Mutating a nanobody against a bacterial ribonuclease P protein

Target, the protein component of bacterial ribonuclease P: MIGIKVKGSFRFTKKQRITYPQDFRRVMKLGRRLSSQNFVLFLKRNDHLFHRLGVVIKKEIGPATFRNRMKRYLREFFRLHRHQIKGSYDIILMVKKGCSINRYQEAEEELKKLFVI

Starting nanobody, numbered sequentially along the chain, as is the target: EVQLVESGGGTVQPGGSLRLSCEVSGTIYDILDMGWDRQAPGKQRELVATIYSDGATDYADSVKGRFAISRDKDKNTVYLEMNNLKPEDTAVYYCDVLYIGPSGTRLSRSWGQGTQVTVSS

In silico complex, binder last:
Amino acid sequence: MIGIKVKGSFRFTKKQRITYPQDFRRVMKLGRRLSSQNFVLFLKRNDHLFHRLGVVIKKEIGPATFRNRMKRYLREFFRLHRHQIKGSYDIILMVKKGCSINRYQEAEEELKKLFVI
Amino acid sequence: EVQLVESGGGTVQPGGSLRLSCEVSGTIYDILDMGWDRQAPGKQRELVATIYSDGATDYADSVKGRFAISRDKDKNTVYLEMNNLKPEDTAVYYCDVLYIGPSGTRLSRSWGQGTQVTVSS
Repeated sequence: MIGIKVKGSFRFTKKQRITYPQDFRRVMKLGRRLSSQNFVLFLKRNDHLFHRLGVVIKKEIGPATFRNRMKRYLREFFRLHRHQIKGSYDIILMVKKGCSINRYQEAEEELKKLFVI
Repeated sequence: EVQLVESGGGTVQPGGSLRLSCEVSGTIYDILDMGWDRQAPGKQRELVATIYSDGATDYADSVKGRFAISRDKDKNTVYLEMNNLKPEDTAVYYCDVLYIGPSGTRLSRSWGQGTQVTVSS
């Protein structure tokens, strides 16, 4: 038997994603809304004992290549840093119009400030 | 400016109890959670307990069933009841608050200066 499980602290699994539209709506309606230059953050406590991430990037933000790169940056940040975020929250990150992020490092620096880590 | 004032630390024998208090003062738009961390000599700081704004709580496995976190919303005070204390609970205990500042736009976390808890015969 090959147990899948991976014990790495940086693994980002499907359980750690917000996927259902009703969950997005609940977090965005009932959660706390914060923002930075390029991102909007919604935070709502959950009962999962781990953070979950949802990413919102509207088509008007830019071409598919840019939107896919931003999605990758946000997921990479969450994978690397989620254990530095205290508590257990459903987290939605939305990319704002006019986003000026061109490299992962720029996203990381802004997100660390936004999450106070 | 947010200030956290801890009290209730001290020295007790194994099996004893202590109650820590932490009063949070200053201008705060909203509090998301409050809690306690601890750091023993030569060890990394570890999470002990968290209480969220809706009253839900989380505990480290090492303290479940022995410690209880609670808060008084009227005073913005968080408490840690520590029962059946063991030598391995010896540490400096820090309270903390995750909050949104007075502008309503910035998330911040602040810690207190810590209070010593010593469990020894």

Every structure and binding effect described here is a computational prediction rather than a measurement.

Trial 1 made Y52F/L107D in the starting design, and the predicted effect was negative. Y52 in CDR2 had rested against target R45, G87 and Y89 and hydrogen-bonded to the backbone of S88, while L107 in CDR3 had lain against target L34 and V116. The variant could not be placed with confidence. Burying a carboxylate among hydrophobic side chains is costly, which made D107 a plausible cause, though the loss of the tyrosine hydroxyl could not be excluded. The starting design remained the baseline.

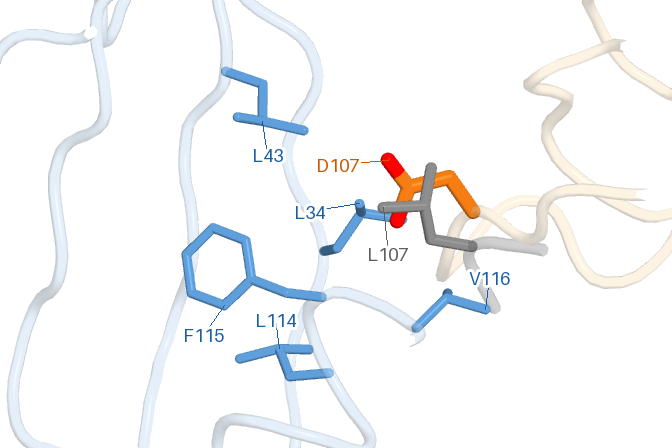
L107D laid onto the earlier design's pose near target L34, F115 and V116, with the old side chain gray, the new one orange and target residues blue. In every panel, a dashed line is a polar contact in that particular model; only those that persist from model to model count as bonds in the text.

Trial 2 introduced T105E/S108T in CDR3, and the modelled interface improved. Position 105 only grazed target L34 and S35, with the glutamate also brushing L114, and position 108 stayed at the edge of target V116. Elsewhere, binder L107 lost its contact with V116. These contacts did not explain the gain, and neither mutation could be credited alone. Both entered the baseline.

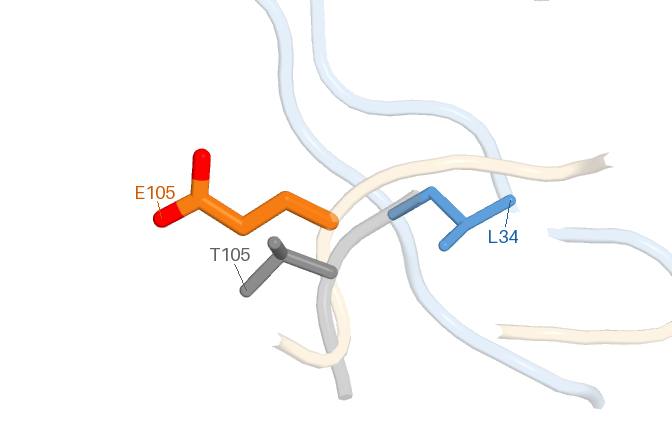
T105E beside target L34.

Trial 3, Y52F/L98K, was predicted to stabilize the complex. F52 kept contact with target R45 and G87 and added K86, giving up Y89 and the hydrogen bond to S88. In CDR3, L98 had leaned on target Y89, whereas K98 hydrogen-bonded to the backbone of target F115, as a long side chain with a donor at its tip can do.

The surroundings rearranged too. Binder D33 exchanged its hydrogen bond to Y89 for a salt bridge with K86, binder D37 lost its own bridge to that lysine, and binder A56 eased away from R45. Binder E105 gained a backbone-to-backbone hydrogen bond with target S35. The benefit could not be divided between the two mutations, and both were carried forward. Since Y52F was tolerated here, L107D became the likelier cause of the setback in trial 1.

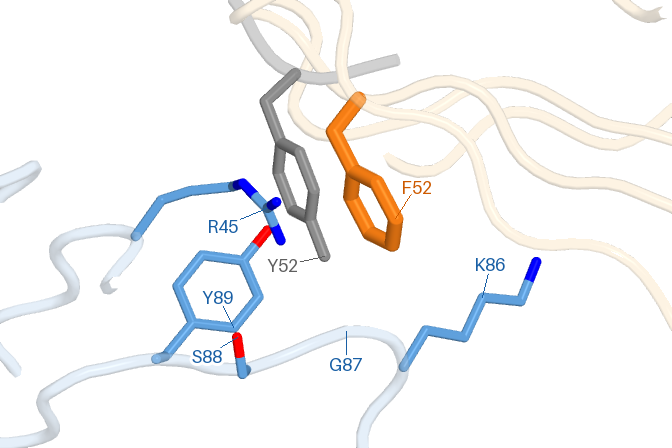
Y52F among target R45, K86, G87, S88 and Y89.

Trial 4 changed one CDR3 residue, D96Q, and the design was far less likely to bind, by the model. D96 had formed a salt bridge with target K86, and without it no reliable binding arrangement emerged. Glutamine can hydrogen-bond but is longer and neutral, so the result suggested that K86 needed a negative charge here, even with binder D33 also beside it. The baseline kept D96.

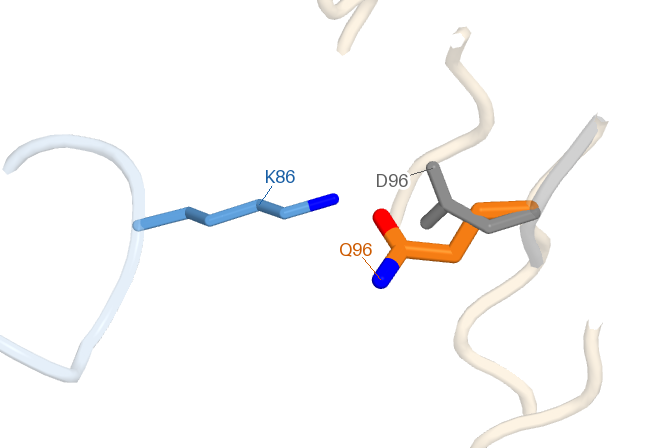
D96Q laid onto the earlier design's pose, next to target K86.

Trial 5, K98G/I100E, came out far behind in the prediction, with the nanobody's placement uncertain. Glycine removed the side chain that had reached the backbone of target F115 and probably loosened CDR3. I100 had sat against target R32 and L34. A glutamate might in principle pair with the arginine, but it offers much less nonpolar surface to the leucine. Either change could have been responsible, and both were dropped.

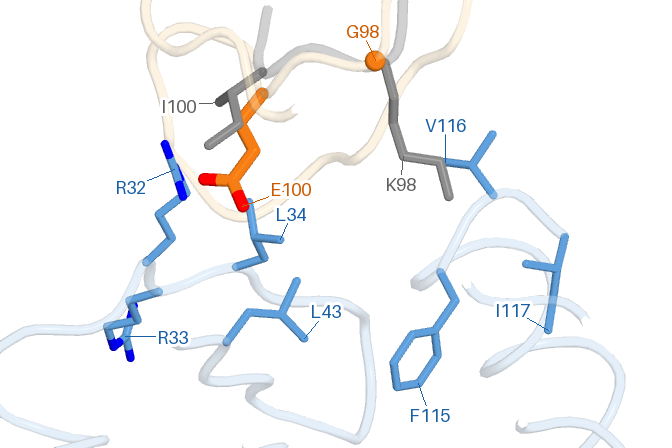
I100E and K98G laid onto the earlier design's pose, near target R32, L34 and F115.

In trial 6, with L32Y/L107S, the modelled interface deteriorated sharply. Binder L32 in CDR1 had touched target R32, and binder L107 at this stage nestled against target L34, F115 and V116. The variant had no dependable pose. A small polar serine would leave that hydrophobic patch largely uncovered, and tyrosine may have been too large for position 32. The baseline was unchanged.

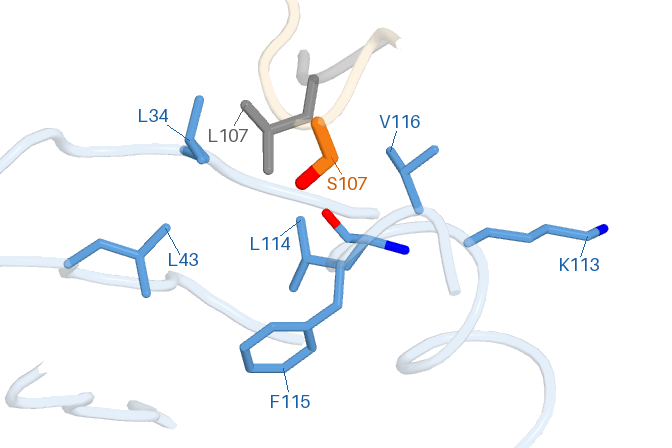
L107S laid onto the earlier design's pose, facing target L34, F115 and V116.

Trial 7 combined D30Q/L32Y in CDR1, and the predicted effect was strongly negative. Both original residues had engaged target R32, D30 through a salt bridge and L32 through packing. Removing the charge while enlarging its neighbor disturbed both ways of holding the arginine, which may be why the model could not settle on a complex. L32Y had now appeared in two unfavorable variants, though never alone. Neither mutation was kept.

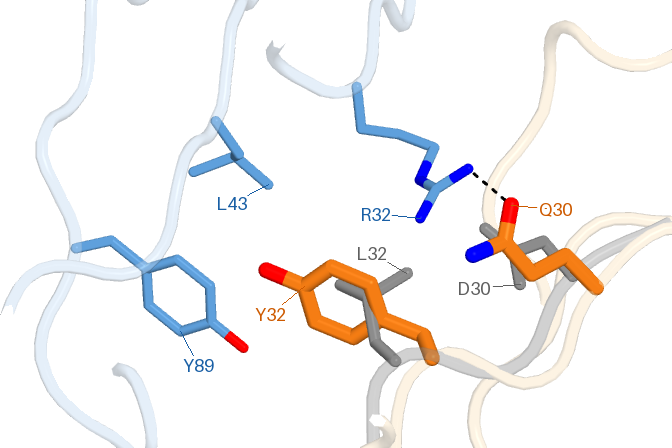
L32Y and D30Q near target R32, L43 and Y89.

Trial 8, L32I/F52E, was predicted to destabilize the complex greatly, leaving no trustworthy contacts to compare. Isoleucine kept the hydrophobic character of binder L32 but branched closer to the backbone, which could have altered its fit against target R32. Glutamate replaced the ring that had covered target R45, K86 and G87. Despite the two basic residues nearby, position 52 may have needed a broad nonpolar face more than a charge. The baseline stood.

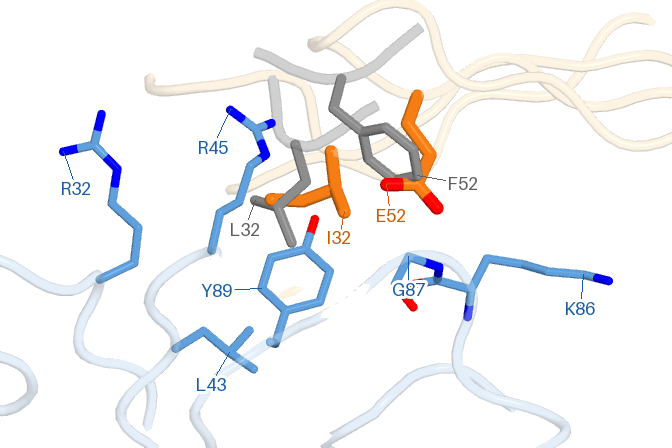
F52E and L32I with target R32, R45, K86, G87 and Y89.

Trial 9 placed two aromatics in CDR3, K98Y/I100W, and the variant fell far behind in the prediction. The lysine that had bonded to the backbone of target F115 was gone, and a much larger tryptophan replaced the isoleucine against target R32 and L34. No convincing pose was found. Crowding was a possible reason, although the lost lysine bond, shared with trial 5, could have mattered as much. Both mutations were discarded.

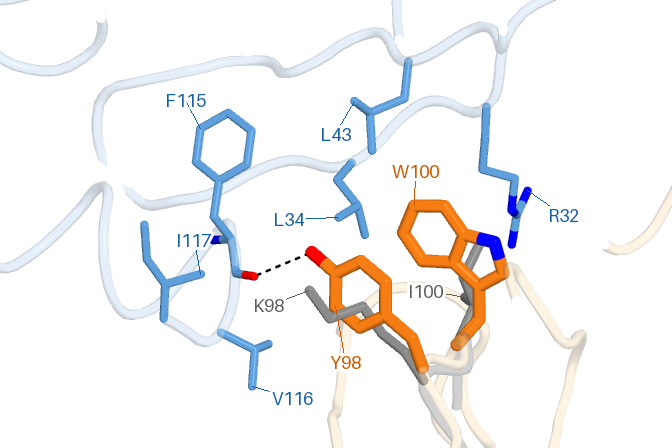
I100W and K98Y near target R32, L34, F115 and V116.

Trial 10 made T108V, and the design became more likely to bind, by the model. Valine has nearly the shape of threonine, with a methyl in place of the hydroxyl, and it too made only glancing contact with target V116. The new interaction lay nearby, where binder R106 hydrogen-bonded to the backbone of target S35. The gain was attributable to this one mutation but may have been indirect, with valine favoring an extended stretch of CDR3 that lined up with the target's strand. V108 joined the baseline.

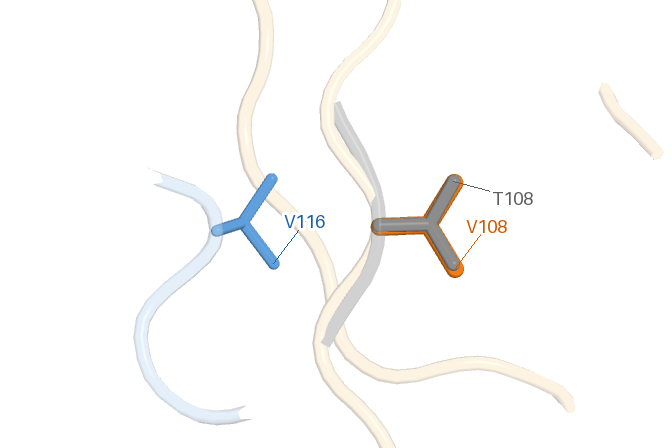
T108V beside target V116.

Trial 11, F52Y/R109S, had a large negative effect in the prediction. It restored the hydroxyl to the ring lying on target R45, K86 and G87, and removed a CDR3 arginine that sat close to the like charge of K86. Relieving that repulsion might have been expected to help, yet the pose became unreliable. The tyrosine may have suited the rearranged interface poorly, or R109 may have had a structural role that its contacts did not reveal. The baseline kept F52 and R109.

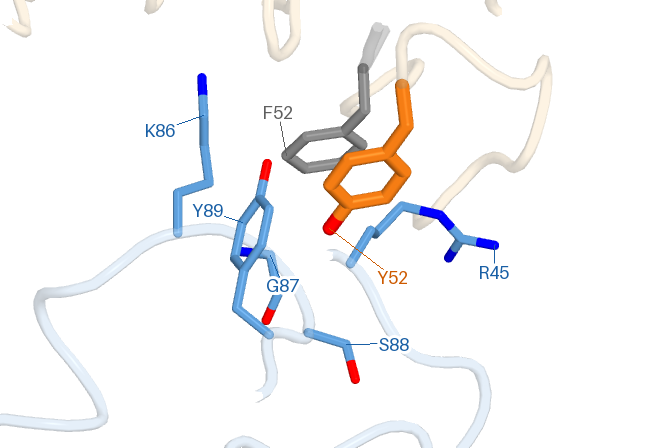
F52Y among target R45, K86, G87, S88 and Y89.

Trial 12 tested E105M, and the predicted effect was about neutral. Methionine preserved the backbone-to-backbone hydrogen bond with target S35, as expected for a bond that uses no side-chain atoms, although binder R106 lost its bond to the same residue. The negative charge at position 105 therefore seemed dispensable. With no clear gain, the baseline retained E105.

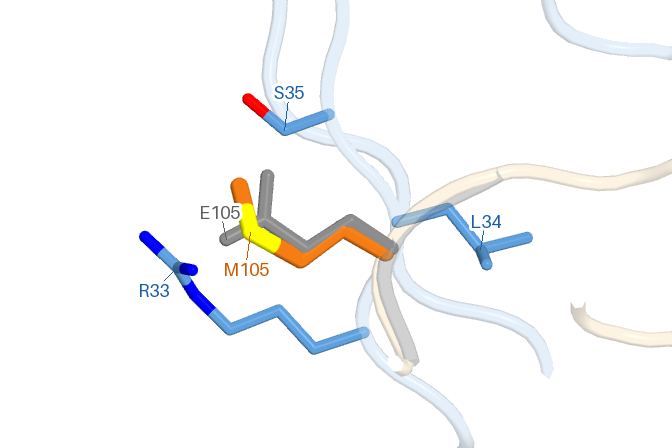
E105M alongside target R33, L34 and S35.

With L107R/V108L in trial 13, the modelled interface deteriorated severely and the nanobody had no well-defined position. L107 had been lodged against target L34 and F115, a nonpolar setting poorly suited to the charged end of an arginine. V108 had scarcely reached target V116, but leucine could also have changed the local backbone preference. The pair was not carried forward.

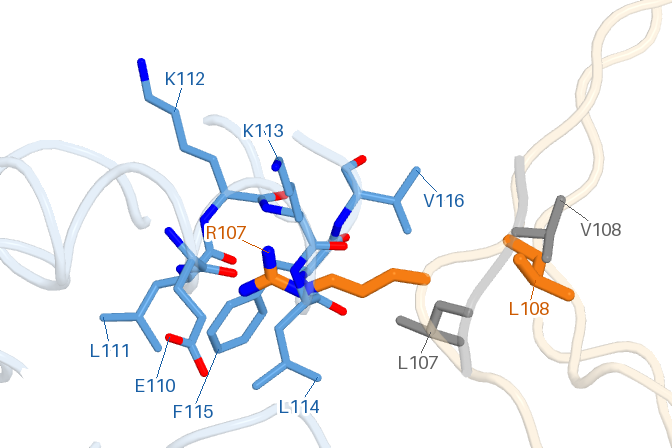
L107R and V108L laid onto the earlier design's pose, near target L114, F115 and V116.

Trial 14 made L107Q alone, which was predicted to destabilize the complex substantially. Glutamine is close to leucine in size and uncharged, but it presented a polar amide to the spot where leucine had met target L34 and F115. The model lost confidence in the pose. With no second mutation involved, this was the clearest evidence that position 107 mattered, probably through hydrophobic burial, in keeping with the aspartate, serine and arginine variants. L107 stayed.

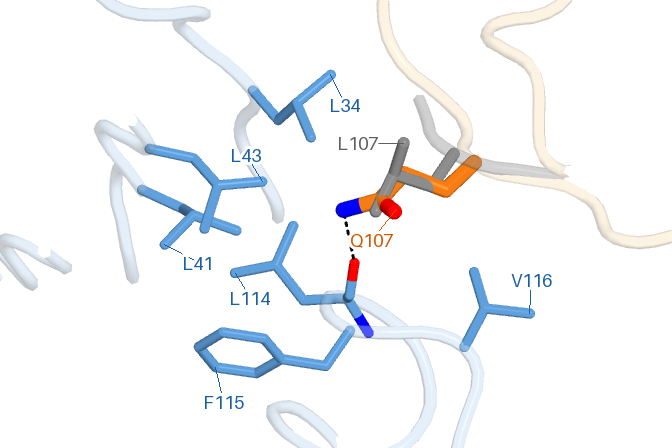
L107Q facing target L34, L41, L43, F115 and V116.

Trial 15, D54S in CDR2, left the nanobody much less likely to bind, by the model. D54 had both lain against target R45 and formed a salt bridge with it. Serine is shorter and neutral, and the variant yielded no credible arrangement. As with binder D96, a polar side chain apparently could not stand in for a carboxylate facing a basic residue. The baseline kept D54.

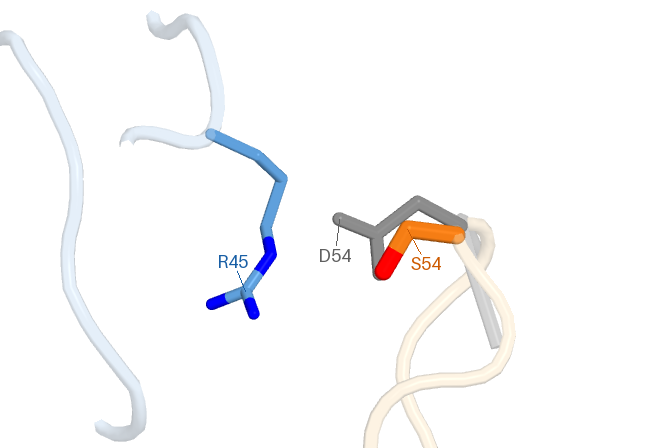
D54S laid onto the earlier design's pose, next to target R45.

Trial 16 brought in L32T/D33S, and the predicted effect was heavily negative. In this baseline, binder L32 touched both R32 and Y89 of the target, and binder D33 formed a salt bridge with target K86. The smaller replacements took away nonpolar surface and a charge together, and either loss might explain the doubtful placement that followed. CDR1 was left as it was.

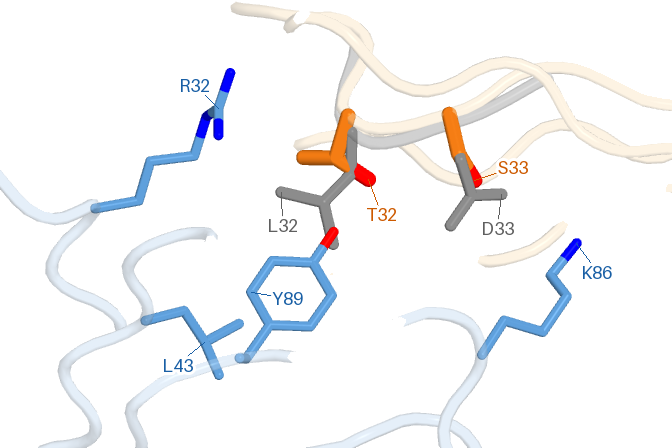
L32T and D33S laid onto the earlier design's pose, near target R32, K86 and Y89.

Trial 17, I31Y/R109F, came out a long way behind in the prediction, without a secure pose. I31 in CDR1 had only skimmed target R32, and binder R109 had been uncomfortably near target K86, so the old contacts offered little explanation. The new rings may have disturbed the nanobody's own loops. For a second time, a variant lacking R109 fared poorly, again with another mutation present. Neither change was adopted.

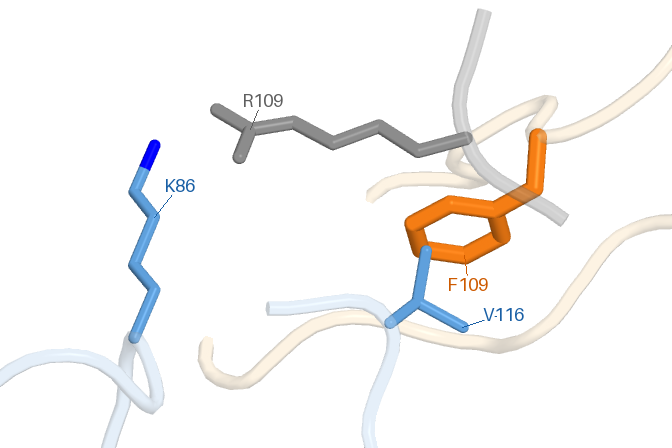
R109F near target K86 and V116.

Trial 18 paired I100N/L107F, and the modelled interface deteriorated drastically. These positions had shared target L34, with I100 also touching R32 and L107 touching F115. Asparagine made position 100 polar, while phenylalanine kept position 107 hydrophobic but made it larger and flatter. The model gave no firm placement, and whether an aromatic at 107 would be tolerated alone remained open. The baseline held.

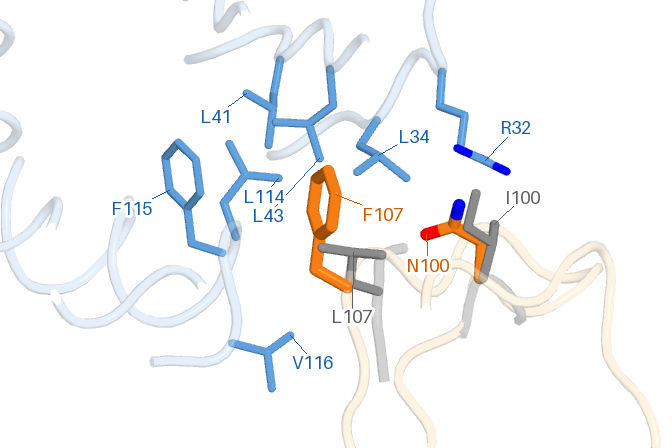
L107F and I100N laid onto the earlier design's pose, near target R32, L34 and F115.

Trial 19, F52Y/A56F in CDR2, was predicted to destabilize the complex by a wide margin. This variant did have interpretable contacts. Y52 kept target R45 and G87 but traded K86 for Y89, and F56 lay against R45, which alanine had hardly reached. Meanwhile, binder K98 and R106 lost their hydrogen bonds to the backbones of target F115 and S35. The added CDR2 contact may have shifted the nanobody at the expense of CDR3. Neither mutation was retained.

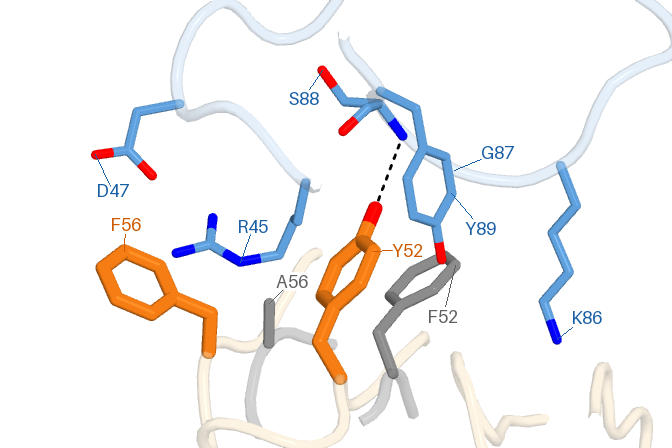
F52Y and A56F with target R45, K86, G87 and Y89.

The best design overall was the baseline set in trial 10, which differed from the start by Y52F/L98K/T105E/S108V. It came out far ahead of the starting nanobody in the prediction, with a confidently modelled interface.

Final nanobody: EVQLVESGGGTVQPGGSLRLSCEVSGTIYDILDMGWDRQAPGKQRELVATIFSDGATDYADSVKGRFAISRDKDKNTVYLEMNNLKPEDTAVYYCDVKYIGPSGERLVRSWGQGTQVTVSS

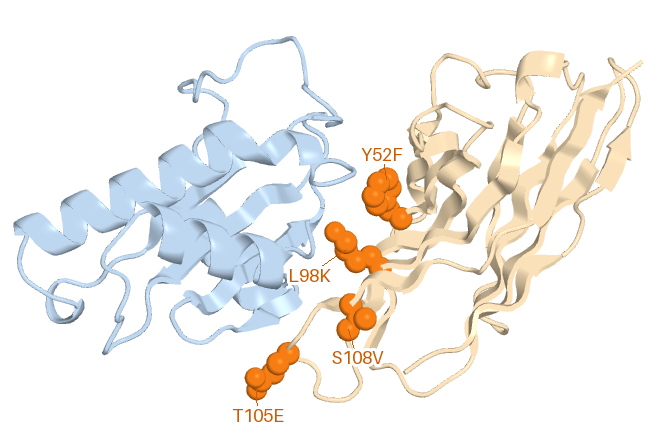
The whole final complex, with the target pale blue, the binder pale orange and the side chains that differ from the start as orange spheres.

On this target, the predictions favored acidic side chains facing the basic residues: binder D30 for target R32, D54 for R45, and D33 and D96 for K86. Single mutations supported D54 and D96 directly, while D30 and D33 were only changed in pairs. Binder L47 and T50 also lay against K86 in the final model, and binder S53 hydrogen-bonded to target R32.

The predictions also favored medium-sized aliphatic side chains between these charges, most clearly binder L107 against target L34 and F115. Paired mutations pointed the same way for binder I100 against target R32 and L34, and for binder L32 against target R32 and Y89. Phenylalanine at binder position 52 covered target R45, K86 and G87, although its advantage over tyrosine was never isolated. CDR3 did best when it reached the target's backbone, with K98 bonding to F115 and both E105 and R106 to S35. Valine was preferred to threonine at 108, and position 105 accepted methionine as well as glutamate.

The changes to avoid, by the model, were neutralizing the salt-bridging aspartates and putting polar or charged residues at 107. Variants with polar residues at 32 or 100, or with added aromatic bulk in the loops, also fared poorly, though always with two mutations at once. Even the apparent repulsion between binder R109 and target K86 offered no easy gain, since both variants that removed it came out far behind in the prediction.